# Fitting an antibody Fv to the helical face of EcfG

The site on EcfG, an ECF RNA polymerase sigma factor from Bacteroidaceae, mixes exposed aromatic and aliphatic side chains with lysines, arginines and glutamates. A binder has to cover the greasy surface without burying those charges unpartnered. All structures and outcomes here are computed predictions, with no experiment behind them.

Target: MKSLSFRKDLIGVQEELLRFAYKLTGNREETNDLLQETSLKALDNEEKFALDTNFKRWMYTIMRNIFINNYRKIVREQTFVDPTDNITT

Starting Fv: VH: QVQLVESGGGVVQPGRSLRLSCAASGFTFSDYDMHWVRQAPGKGLEWVAVMKYDGSEKDYVDSVKGRFTISRDNSKNTLYLQMNRLRAEDTAVYYCARSIPMDSEEEYANLNPGLDVWGQGTTVTVSS VL: DIQMTQSPSSLSASVGDRVTITCRASQGIYVFLGWYQQKPGKAPKRLIYAADSLESGVPSRFSGSGSGTEFTLTISSVQPEDFVTYYCLQNIIPPYTFGGGTKVEIK

The predicted pose of the binder on its target:
């Protein structure tokens, strides 16, 4: 079960994440997909969030890593990097 | 002022090695990805290598893989390029450049990809 | 790898002309395209990042446009100092790749 504090913070960041996703993708459908995938990844990896770090920064990093990993799959199909591994430390 | 200064260029014979250095000043070196870009005489720009801000990832253009090694020392604000088994086609001016990492905390509200600051270059000539 | 096709390789213009330079990517790169200017004997200088964002201190006669696969650098009224070489760069994933360059020459 996700903590209430974590879930509140996740909801509170959605509008900012939506705008950043649009800067990355440039279209509504990809933006909505990226935001949803980012939010799901964060929920699945709540335990990796370090409480002494910036939650917004953690979410933006997840989103950028998902975006780049999805792009790499299109181009190379040989590398997959977990978007949550680079920010737990 | 933000500055990158390359050194270590010279004239060498094919098959020899050189080590280039890039000294950074005026900014927090450990916040930036670092790159090498080269330009053969009379030719266009060719990206050579990148080293991630924390040293965790690096990548190269295919023509130098296995021969060149990019590295950085964040305690000395210095980027390196070890160039082994040099060939005539490696003859170029070598520039270092920095980029804001896409996964950096400073970039979570902005999108500013690319090579924003460049050094003046150091010349490598590989000839017999 | 992502190939960048830059055109034309050279062009001639008179002071005050509108100059247009195009880069085409071999696959979609969203807005991860920068434009760089290089004067003879000097390091390149970034003019445009993220396809259309003007670098601080760059004159407003320079503008960028495009997304996906087709990108344009425009100089609305070319000045004497602009008769130099321009490059595009894709920077979404390594290996990063430059266009072949466009030399803008005085007519």
């Amino acid at each position: 079960m996700k903590s209430l504090s974590f879930r509140k913070d996740l909801i509170g960041v959605q509008e900012e994440l939506l705008r950043f996703a649009y800067k990355l993708t440039g279209n509504r459908e990809e933006t909505n997909d990226l935001l949803q995938e980012t939010s799901l990844k964060a929920l699945d990896n709540e335990e990796k969030f370090a409480l002494d770090t910036n939650f917004k920064r953690w979410m933006y990093t997840i989103m950028r890593n998902i975006f780049i990993n999805n792009y790499r799959k299109i181009v190379r199909e040989q590398t997959f990097v977990d978007p949550t591994d680079n920010i737990t430390t | 002022q933000v500055q990158l200064v390359e050194s270590g260029g010279g004239v060498v014979q094919p098959g020899r090695s050189l080590r280039l250095s890039c000294a950074a000043s005026g900014f927090t070196f450990s916040d930036y990805d670092m790159h090498w870009v080269r330009q053969a005489p009379g030719k266009g720009l060719e990206w050579v290598a990148v080293m991630k801000y924390d040293g965790s990832e690096k990548d190269y253009v295919d023509s130098v893989k296995g021969r060149f090694t990019i590295s950085r020392d964040n305690s000395k604000n210095t980027l390196y390029l070890q160039m082994n088994r040099l060939r005539a086609e490696d003859t170029a001016v070598y520039y270092c450049a920095r980029s804001i990492p896409m996964d950096s905390e400073e970039e979570y509200a902005n999108l500013n990809p690319g090579l924003d600051v460049w050094g003046q270059g150091t010349t490598v000539t590989v000839s017999s | 790898d992502i190939q960048m096709t830059q055109s034309p390789s050279s062009l001639s213009a008179s002071v005050g002309d509108r100059v247009t330079i195009t880069c085409r990517a071999s696959q979609g790169i969203y807005v991860f395209l920068g434009w760089y200017q290089q004067k003879p004997g000097k390091a390149p200088k970034r003019l445009i990042y993220a396809a259309d964002s003007l670098e601080s201190g760059v004159p407003s006669r320079f503008s960028g446009s495009g997304s996906g696969t087709e990108f344009t650098l425009t100089i609305s009224s070319v000045q004497p100092e602009d008769f130099v070489t321009y490059y595009c760069l894709q920077n979404i994933i390594p290996p990063y790749t430059f266009g072949g360059g466009t030399k803008v020459e005085i007519k």

Numbering runs sequentially along each chain and follows no antibody scheme. Binder residues carry VH or VL, and bare residues belong to the target. Each trial is compared with the template, meaning the best design so far.

At the start, CDR-H3 meets the basic residues K23, R57 and R64. VL Y30, VL F32 and VL I92 gather around F67, and VL Y30 also hydrogen-bonds to E30.

## Trial 1: VH S104E and VL V31Q

The predicted effect of VH S104E with VL V31Q on binding is strongly unfavorable. In the template, VH S104 makes a backbone hydrogen bond with R64, and VL V31 grazes K23. The variant cannot be placed reliably, so its contacts offer no explanation.

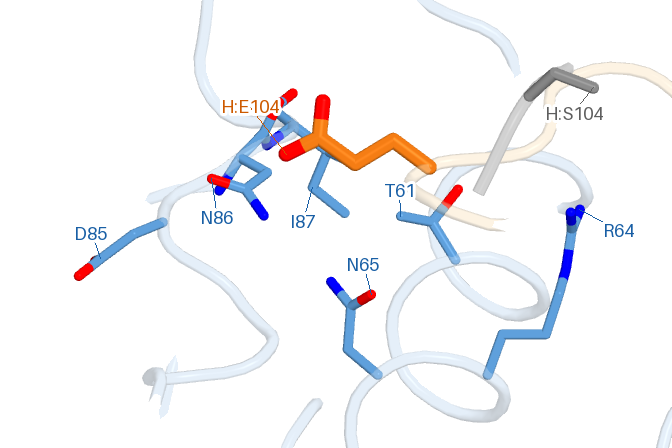
VH S104E overlaid on the template's pose near T61, R64 and N65, with the old side chain gray, the new one orange and target residues blue. Dashes in these pictures mark polar contacts in a single prediction; only those that persist from model to model count as bonds in the text.

## Trial 2: VH D103E and VL N91D

With VH D103E and VL N91D, modelled affinity comes out ahead of the template. VH E103 keeps aspartate's charge and adds a methylene, yet still only brushes T61 and R64. VL position 91 has no lasting contact before or after, leaving the gain unexplained. Both replacements are carried forward.

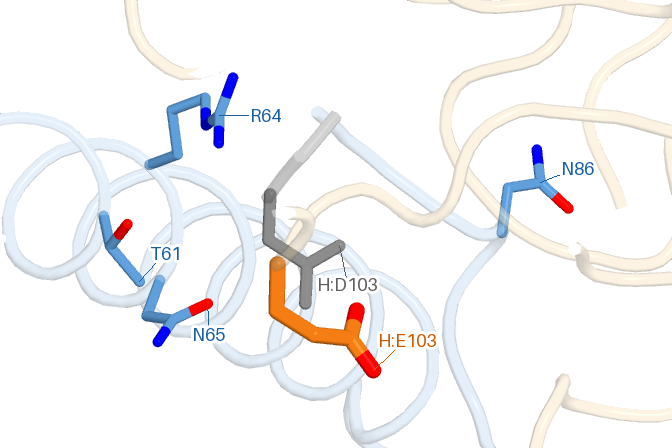
VH D103E beside T61, R64 and N65.

## Trial 3: VH Y108L and VH A109K

Modelling VH Y108L with VH A109K suggests essentially unchanged binding. Leucine keeps the tyrosine's contact with Y60 and trades K56 for F20. Where alanine had no steady partner, VH K109 forms a salt bridge with E16 and a backbone hydrogen bond with K23. The new bonds bring no net benefit, and the template stays.

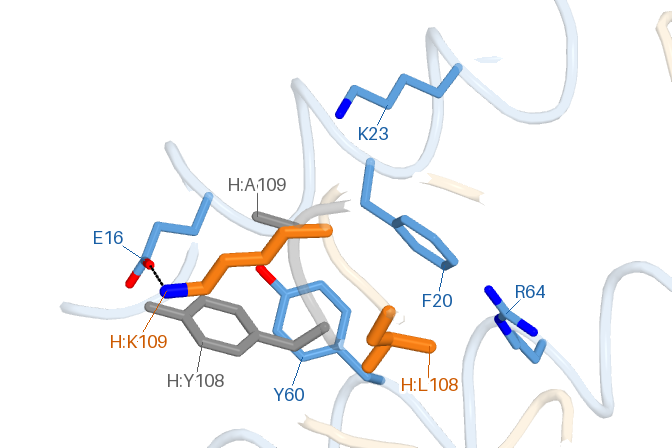
VH Y108L and VH A109K among E16, F20, K23 and Y60.

## Trial 4: VH A109K and VL V31A

Introducing VH A109K and VL V31A leaves predicted affinity about where it was. VH K109 again makes the backbone bond with K23, this time without the salt bridge, while the smaller VL A31 gives up valine's faint contact with K23. Neither is kept.

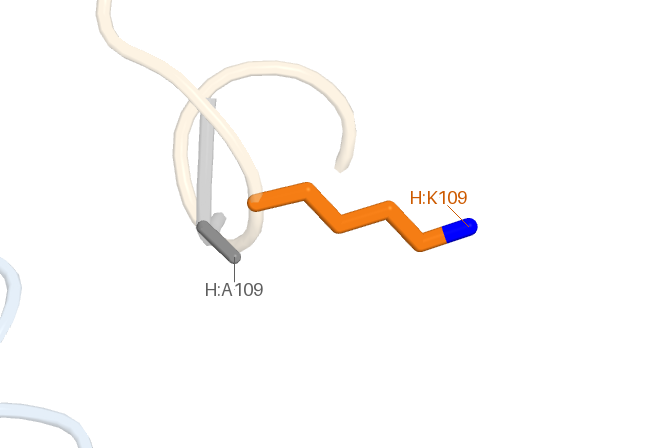
VH A109K, with no target residue near enough to draw.

## Trial 5: VH Y108L and VL V31A

The computed effect of VH Y108L with VL V31A is roughly neutral. Neither new residue touches the target consistently, although VH Y108 lay against K56 and Y60. That ring's packing therefore seems dispensable in this template, which stays as it is.

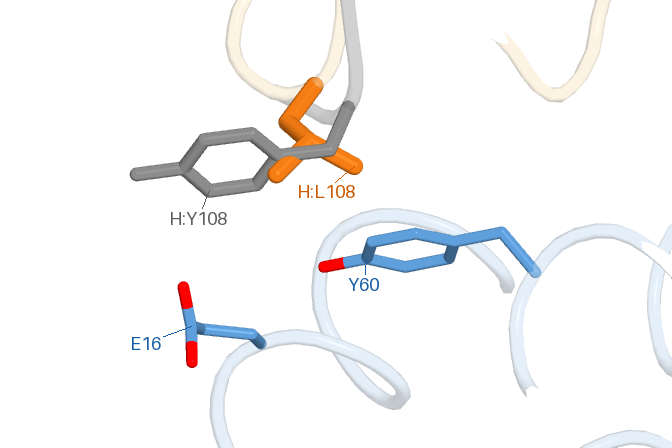
VH Y108L with E16 and Y60.

## Trial 6: VH E103G and VL Y30H

With VH E103G and VL Y30H, expected affinity falls far behind the template. VH E103 has only marginal contacts, whereas VL Y30 nestles among T25, E30, F67 and Y71 and hydrogen-bonds to E30. Disturbing that cluster is a plausible cause, but the variant has no trustworthy pose and the glycine may contribute.

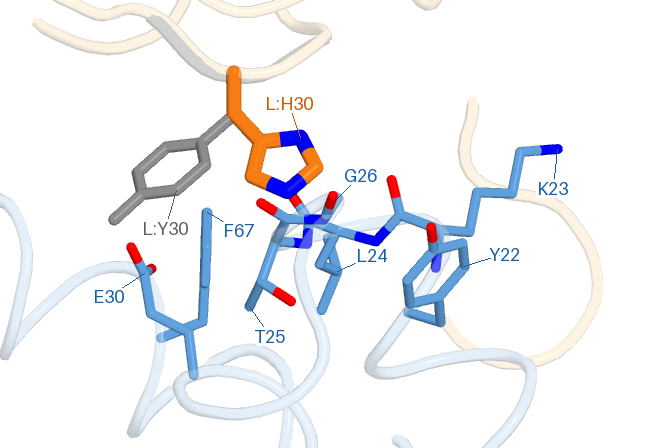
VL Y30H overlaid on the template's pose near T25, E30 and F67.

## Trial 7: VH E103Y and VH A109K

Modelling VH E103Y with VH A109K suggests better binding. VH Y103 goes beyond glutamate's light touch, resting on T61 and hydrogen-bonding to N65. VH K109, replacing an uninvolved alanine, pairs with E16 and lies against Y60, though close to the like charge of K56. VH E105 also gains a salt bridge with R57.

The lysine was part of two neutral pairs, which points toward the tyrosine or the combination without isolating either. Both enter the template.

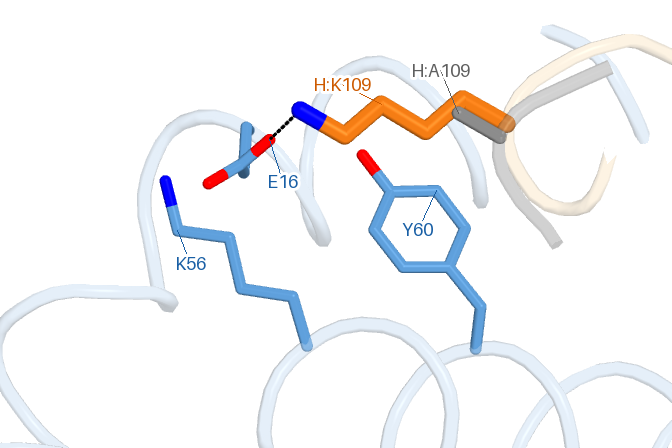
VH A109K with E16, K56 and Y60.

## Trial 8: VH Y103F and VL V31F

Introducing VH Y103F and VL V31F sharply lowers predicted affinity. Lacking the hydroxyl, VH F103 loses the bond to N65 and only skims T61 and R64. VL F31 reaches L24 where valine grazed K23, but VL F32 loses its own L24 contact, so the new ring may simply displace its neighbor. A hydrogen bond from VH Y108 to N54 also disappears.

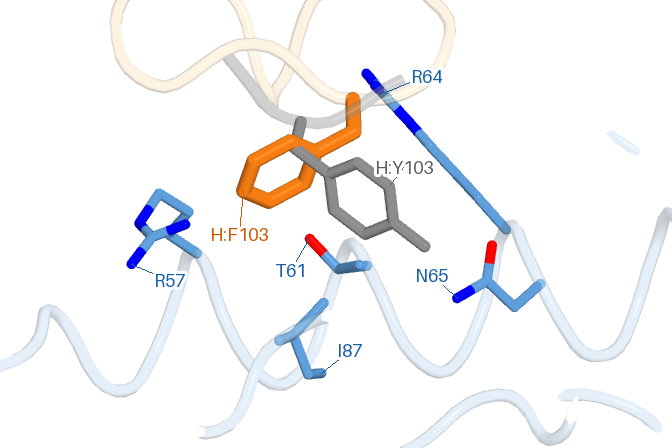
VH Y103F near T61, R64 and N65.

## Trial 9: VH Y103F and VH E105R

The modelled effect of VH Y103F with VH E105R is highly unfavorable. The pair removes the hydroxyl facing N65 and turns the salt-bridge partner of R57 into another positive charge. Repulsion is a reasonable guess, though no dependable pose is available to check it.

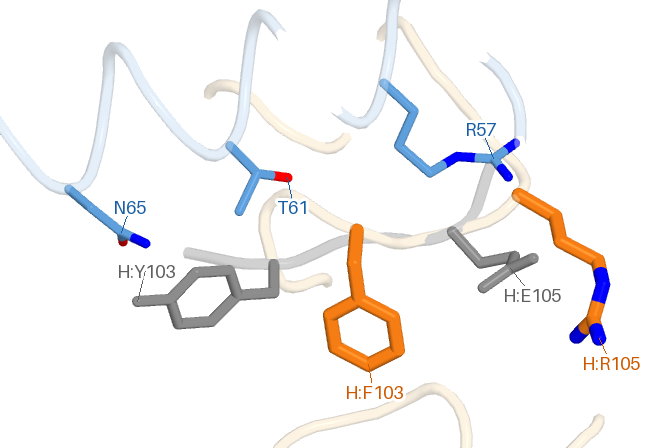
VH Y103F and VH E105R with R57, T61 and N65.

## Trial 10: VH Y103E and VH E107G

With VH Y103E and VH E107G, computed affinity comes out ahead of the template. Glutamate gives up the N65 bond but now packs against both Y60 and T61. VH position 107 swaps a slight contact with R64 for one with F20.

The surroundings shift too. In CDR-H2, VH Y53 meets R57 and VH E57 forms a salt bridge with R64, although the positive VH K52 is also close to that arginine. VH E105 loses its bridge to R57, and VH Y108 leaves N54 and R57. Glycine's flexibility may let the loop settle differently. Both replacements are kept.

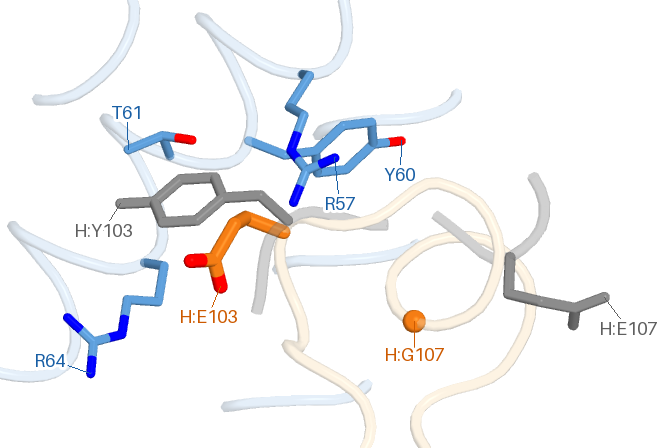
VH Y103E and VH E107G with R57, Y60, T61 and R64.

## Trial 11: VH S104P and VL P94R

Modelling VH S104P with VL P94R suggests much poorer binding. The original residues only graze R57 and R72, respectively, and the variant finds no convincing pose. Proline restricts the backbone, so adding one to CDR-H3 and removing one from CDR-L3 could reshape either loop.

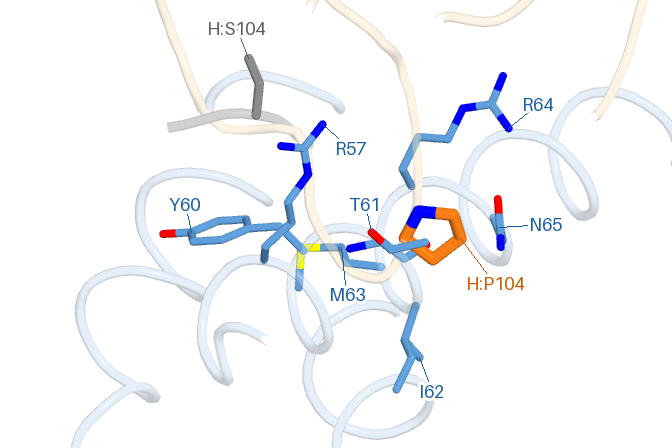
VH S104P overlaid on the template's pose near R57, Y60, T61 and R64.

## Trial 12: VL I29L and VL Y30I

Introducing VL I29L and VL Y30I lowers expected affinity. VL position 29 brushes Y71 either way. VL I30 keeps T25 and F67 and adds L24, but loses tyrosine's Y71 contact and its hydrogen bond to E30. VH L111 also leaves F20, and VL F32 leaves L24. Hydrophobicity alone seems an incomplete substitute for a long ring with a polar tip.

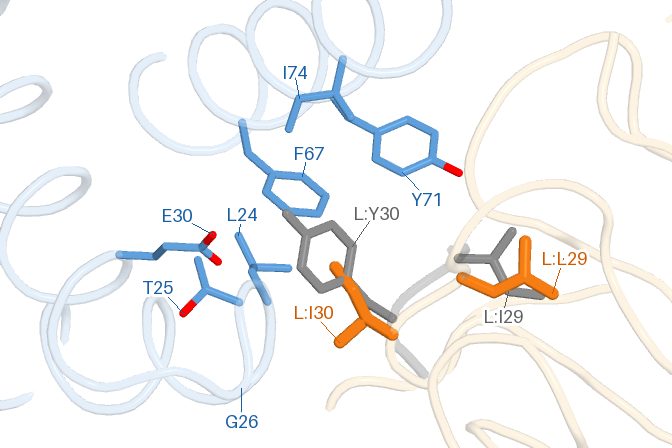
VL I29L and VL Y30I among L24, T25, E30, F67 and Y71.

## Trial 13: VH E103G and VL Y30H

On the current template, the predicted effect of VH E103G with VL Y30H is again strongly unfavorable. VL H30 retains the packing with T25, F67 and Y71, but bonds to the backbone of L24 and T25 instead of to E30. Glycine gives up the packing against Y60 and T61. The CDR-H2 contacts vanish as VH E105 and VH Y108 return to R57, so either chain could account for the loss.

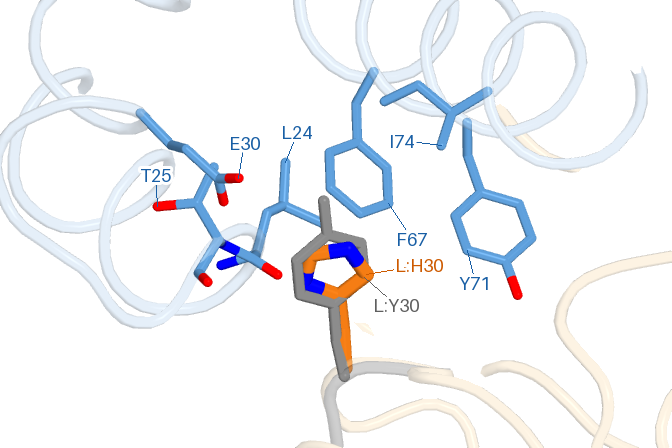
VL Y30H with L24, T25, E30, F67 and Y71.

## Trial 14: VH M102P and VH E103G

With VH M102P and VH E103G, modelled affinity comes out behind the template. Proline keeps methionine's contact with R64 and adds a backbone hydrogen bond there, but loses F20. Glycine exchanges packing at Y60 and T61 for a backbone bond with R57. VH E105 regains R57 and VH Y108 regains N54, apparently too little to offset the lost packing and the departure of CDR-H2.

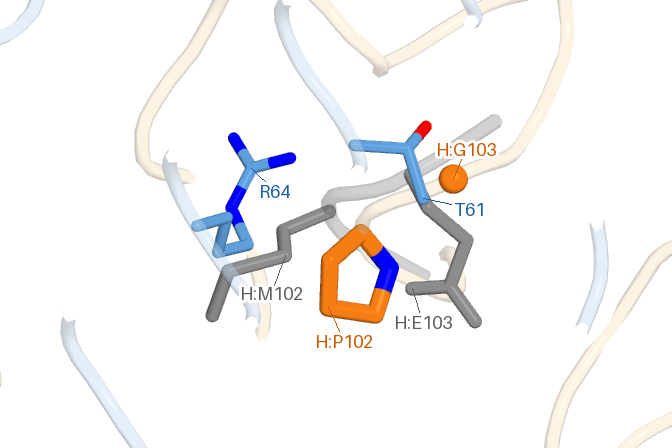
VH M102P and VH E103G beside T61 and R64.

## Trial 15: VH M102Q and VH L111W

Modelling VH M102Q with VH L111W suggests far weaker binding. Methionine lies against F20 and R64, which the more polar glutamine merely skims. Leucine covers F20, K23 and L24, whereas the bulkier tryptophan holds only K23. VH K109 loses its backbone bond as well. Poorer coverage of the hydrophobic F20 and L24 patch is a likely cause.

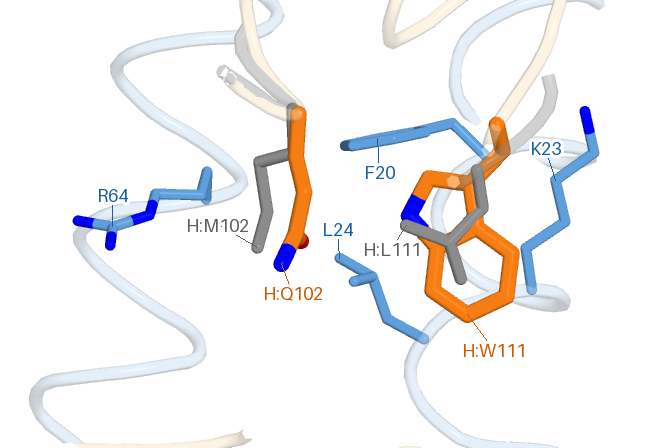
VH M102Q and VH L111W with F20, K23, L24 and R64.

## Trial 16: VH Y53W and VH K109R

Introducing VH Y53W and VH K109R leaves computed affinity essentially unchanged. Either ring rests on R57, and either basic residue makes the backbone bond with K23. These conservative replacements appear to do the same jobs as before, and the template stays.

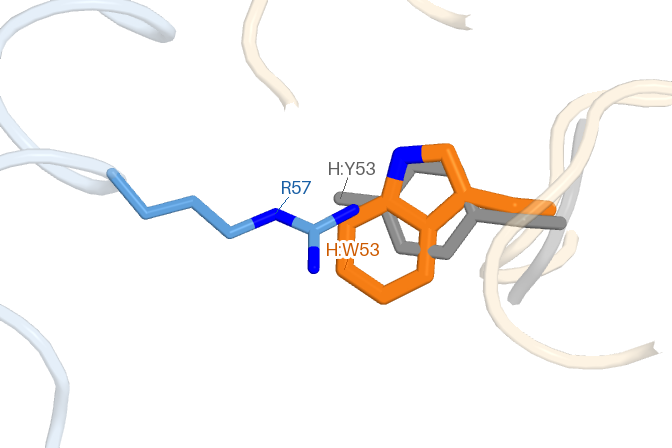
VH Y53W beside R57.

## Trial 17: VH Y108W and VL I92L

The expected effect of VH Y108W with VL I92L is severely unfavorable. In the template, VH Y108 sits against F20, K56 and Y60, and VL I92 against F67 and Y71. A larger ring or shifted branching could spoil either fit, but the variant's placement is too uncertain to tell.

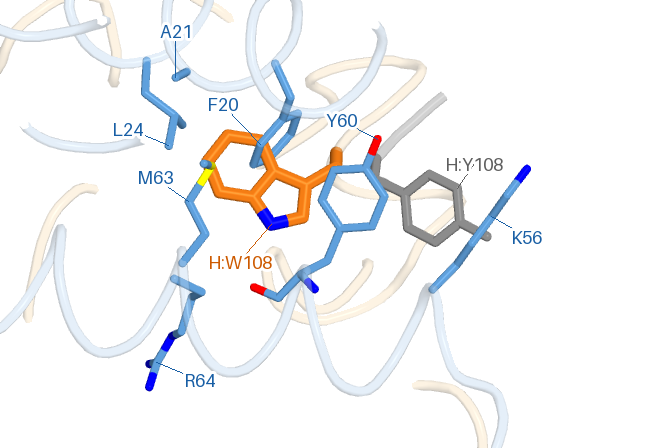
VH Y108W overlaid on the template's pose near F20, K56 and Y60.

## Trial 18: VH E103W and VL I92Q

With VH E103W and VL I92Q, predicted affinity ends up far behind the template. The Fv docks differently: VH W103 meets K41, I66 and N69 instead of Y60 and T61, and the polar VL Q92 loses isoleucine's hold on F67 and Y71. The tryptophan's new contacts apparently cannot replace the original fit.

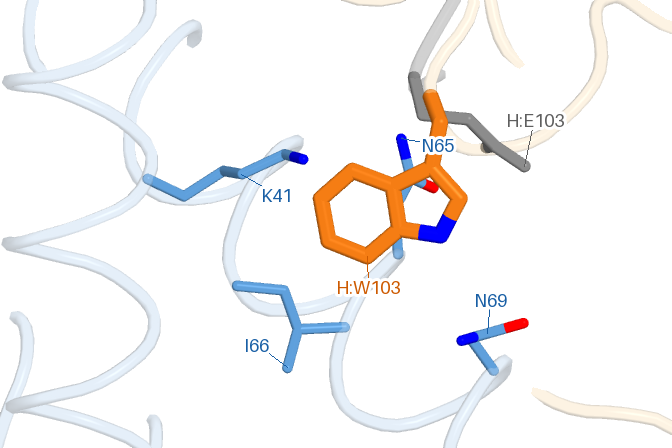
VH E103W with K41, N65, I66 and N69.

## The resulting design

The best design is the template from trial 10, predicted to bind far better than the start. It carries VH D103E, VH E107G, VH A109K and VL N91D.

Final Fv: VH: QVQLVESGGGVVQPGRSLRLSCAASGFTFSDYDMHWVRQAPGKGLEWVAVMKYDGSEKDYVDSVKGRFTISRDNSKNTLYLQMNRLRAEDTAVYYCARSIPMESEEGYKNLNPGLDVWGQGTTVTVSS VL: DIQMTQSPSSLSASVGDRVTITCRASQGIYVFLGWYQQKPGKAPKRLIYAADSLESGVPSRFSGSGSGTEFTLTISSVQPEDFVTYYCLQDIIPPYTFGGGTKVEIK

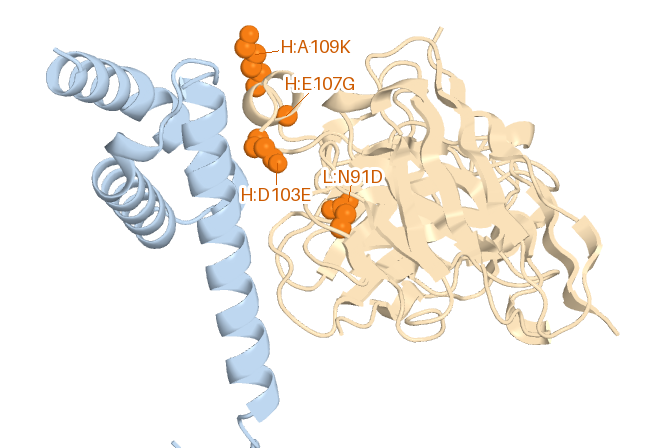
The whole final complex, with the target pale blue, the binder pale orange and side chains that differ from the start as orange spheres.

## What EcfG wants from a binder

Because the replacements came in pairs, preferences at single positions are inferences. Around F67 and Y71, the predictions favor an aromatic and aliphatic cluster of VL Y30, VL F32, VL I92 and VL I93. Tyrosine seems to suit VL position 30 because it combines ring packing with a hydrogen bond to E30.

Over F20 and L24, they favor medium-sized hydrophobic side chains, as in VH M102 and VH L111. Along the helix bearing R57 and R64, they favor a ring at VH position 53, an acid at VH position 57, and VH E103 together with VH G107. Tyrosine also serves at VH position 103 in an earlier template, and VH position 109 accepts lysine or arginine.

The predictions disfavor pairs that replace VL Y30, VL I92, VH M102 or VH S104, put glycine, phenylalanine or tryptophan at VH position 103, bring tryptophan to VH position 108 or 111, or reverse the charge of VH E105. Overall, they favor keeping both hydrophobic patches covered, since an extra hydrogen bond or salt bridge does not reliably improve modelled binding.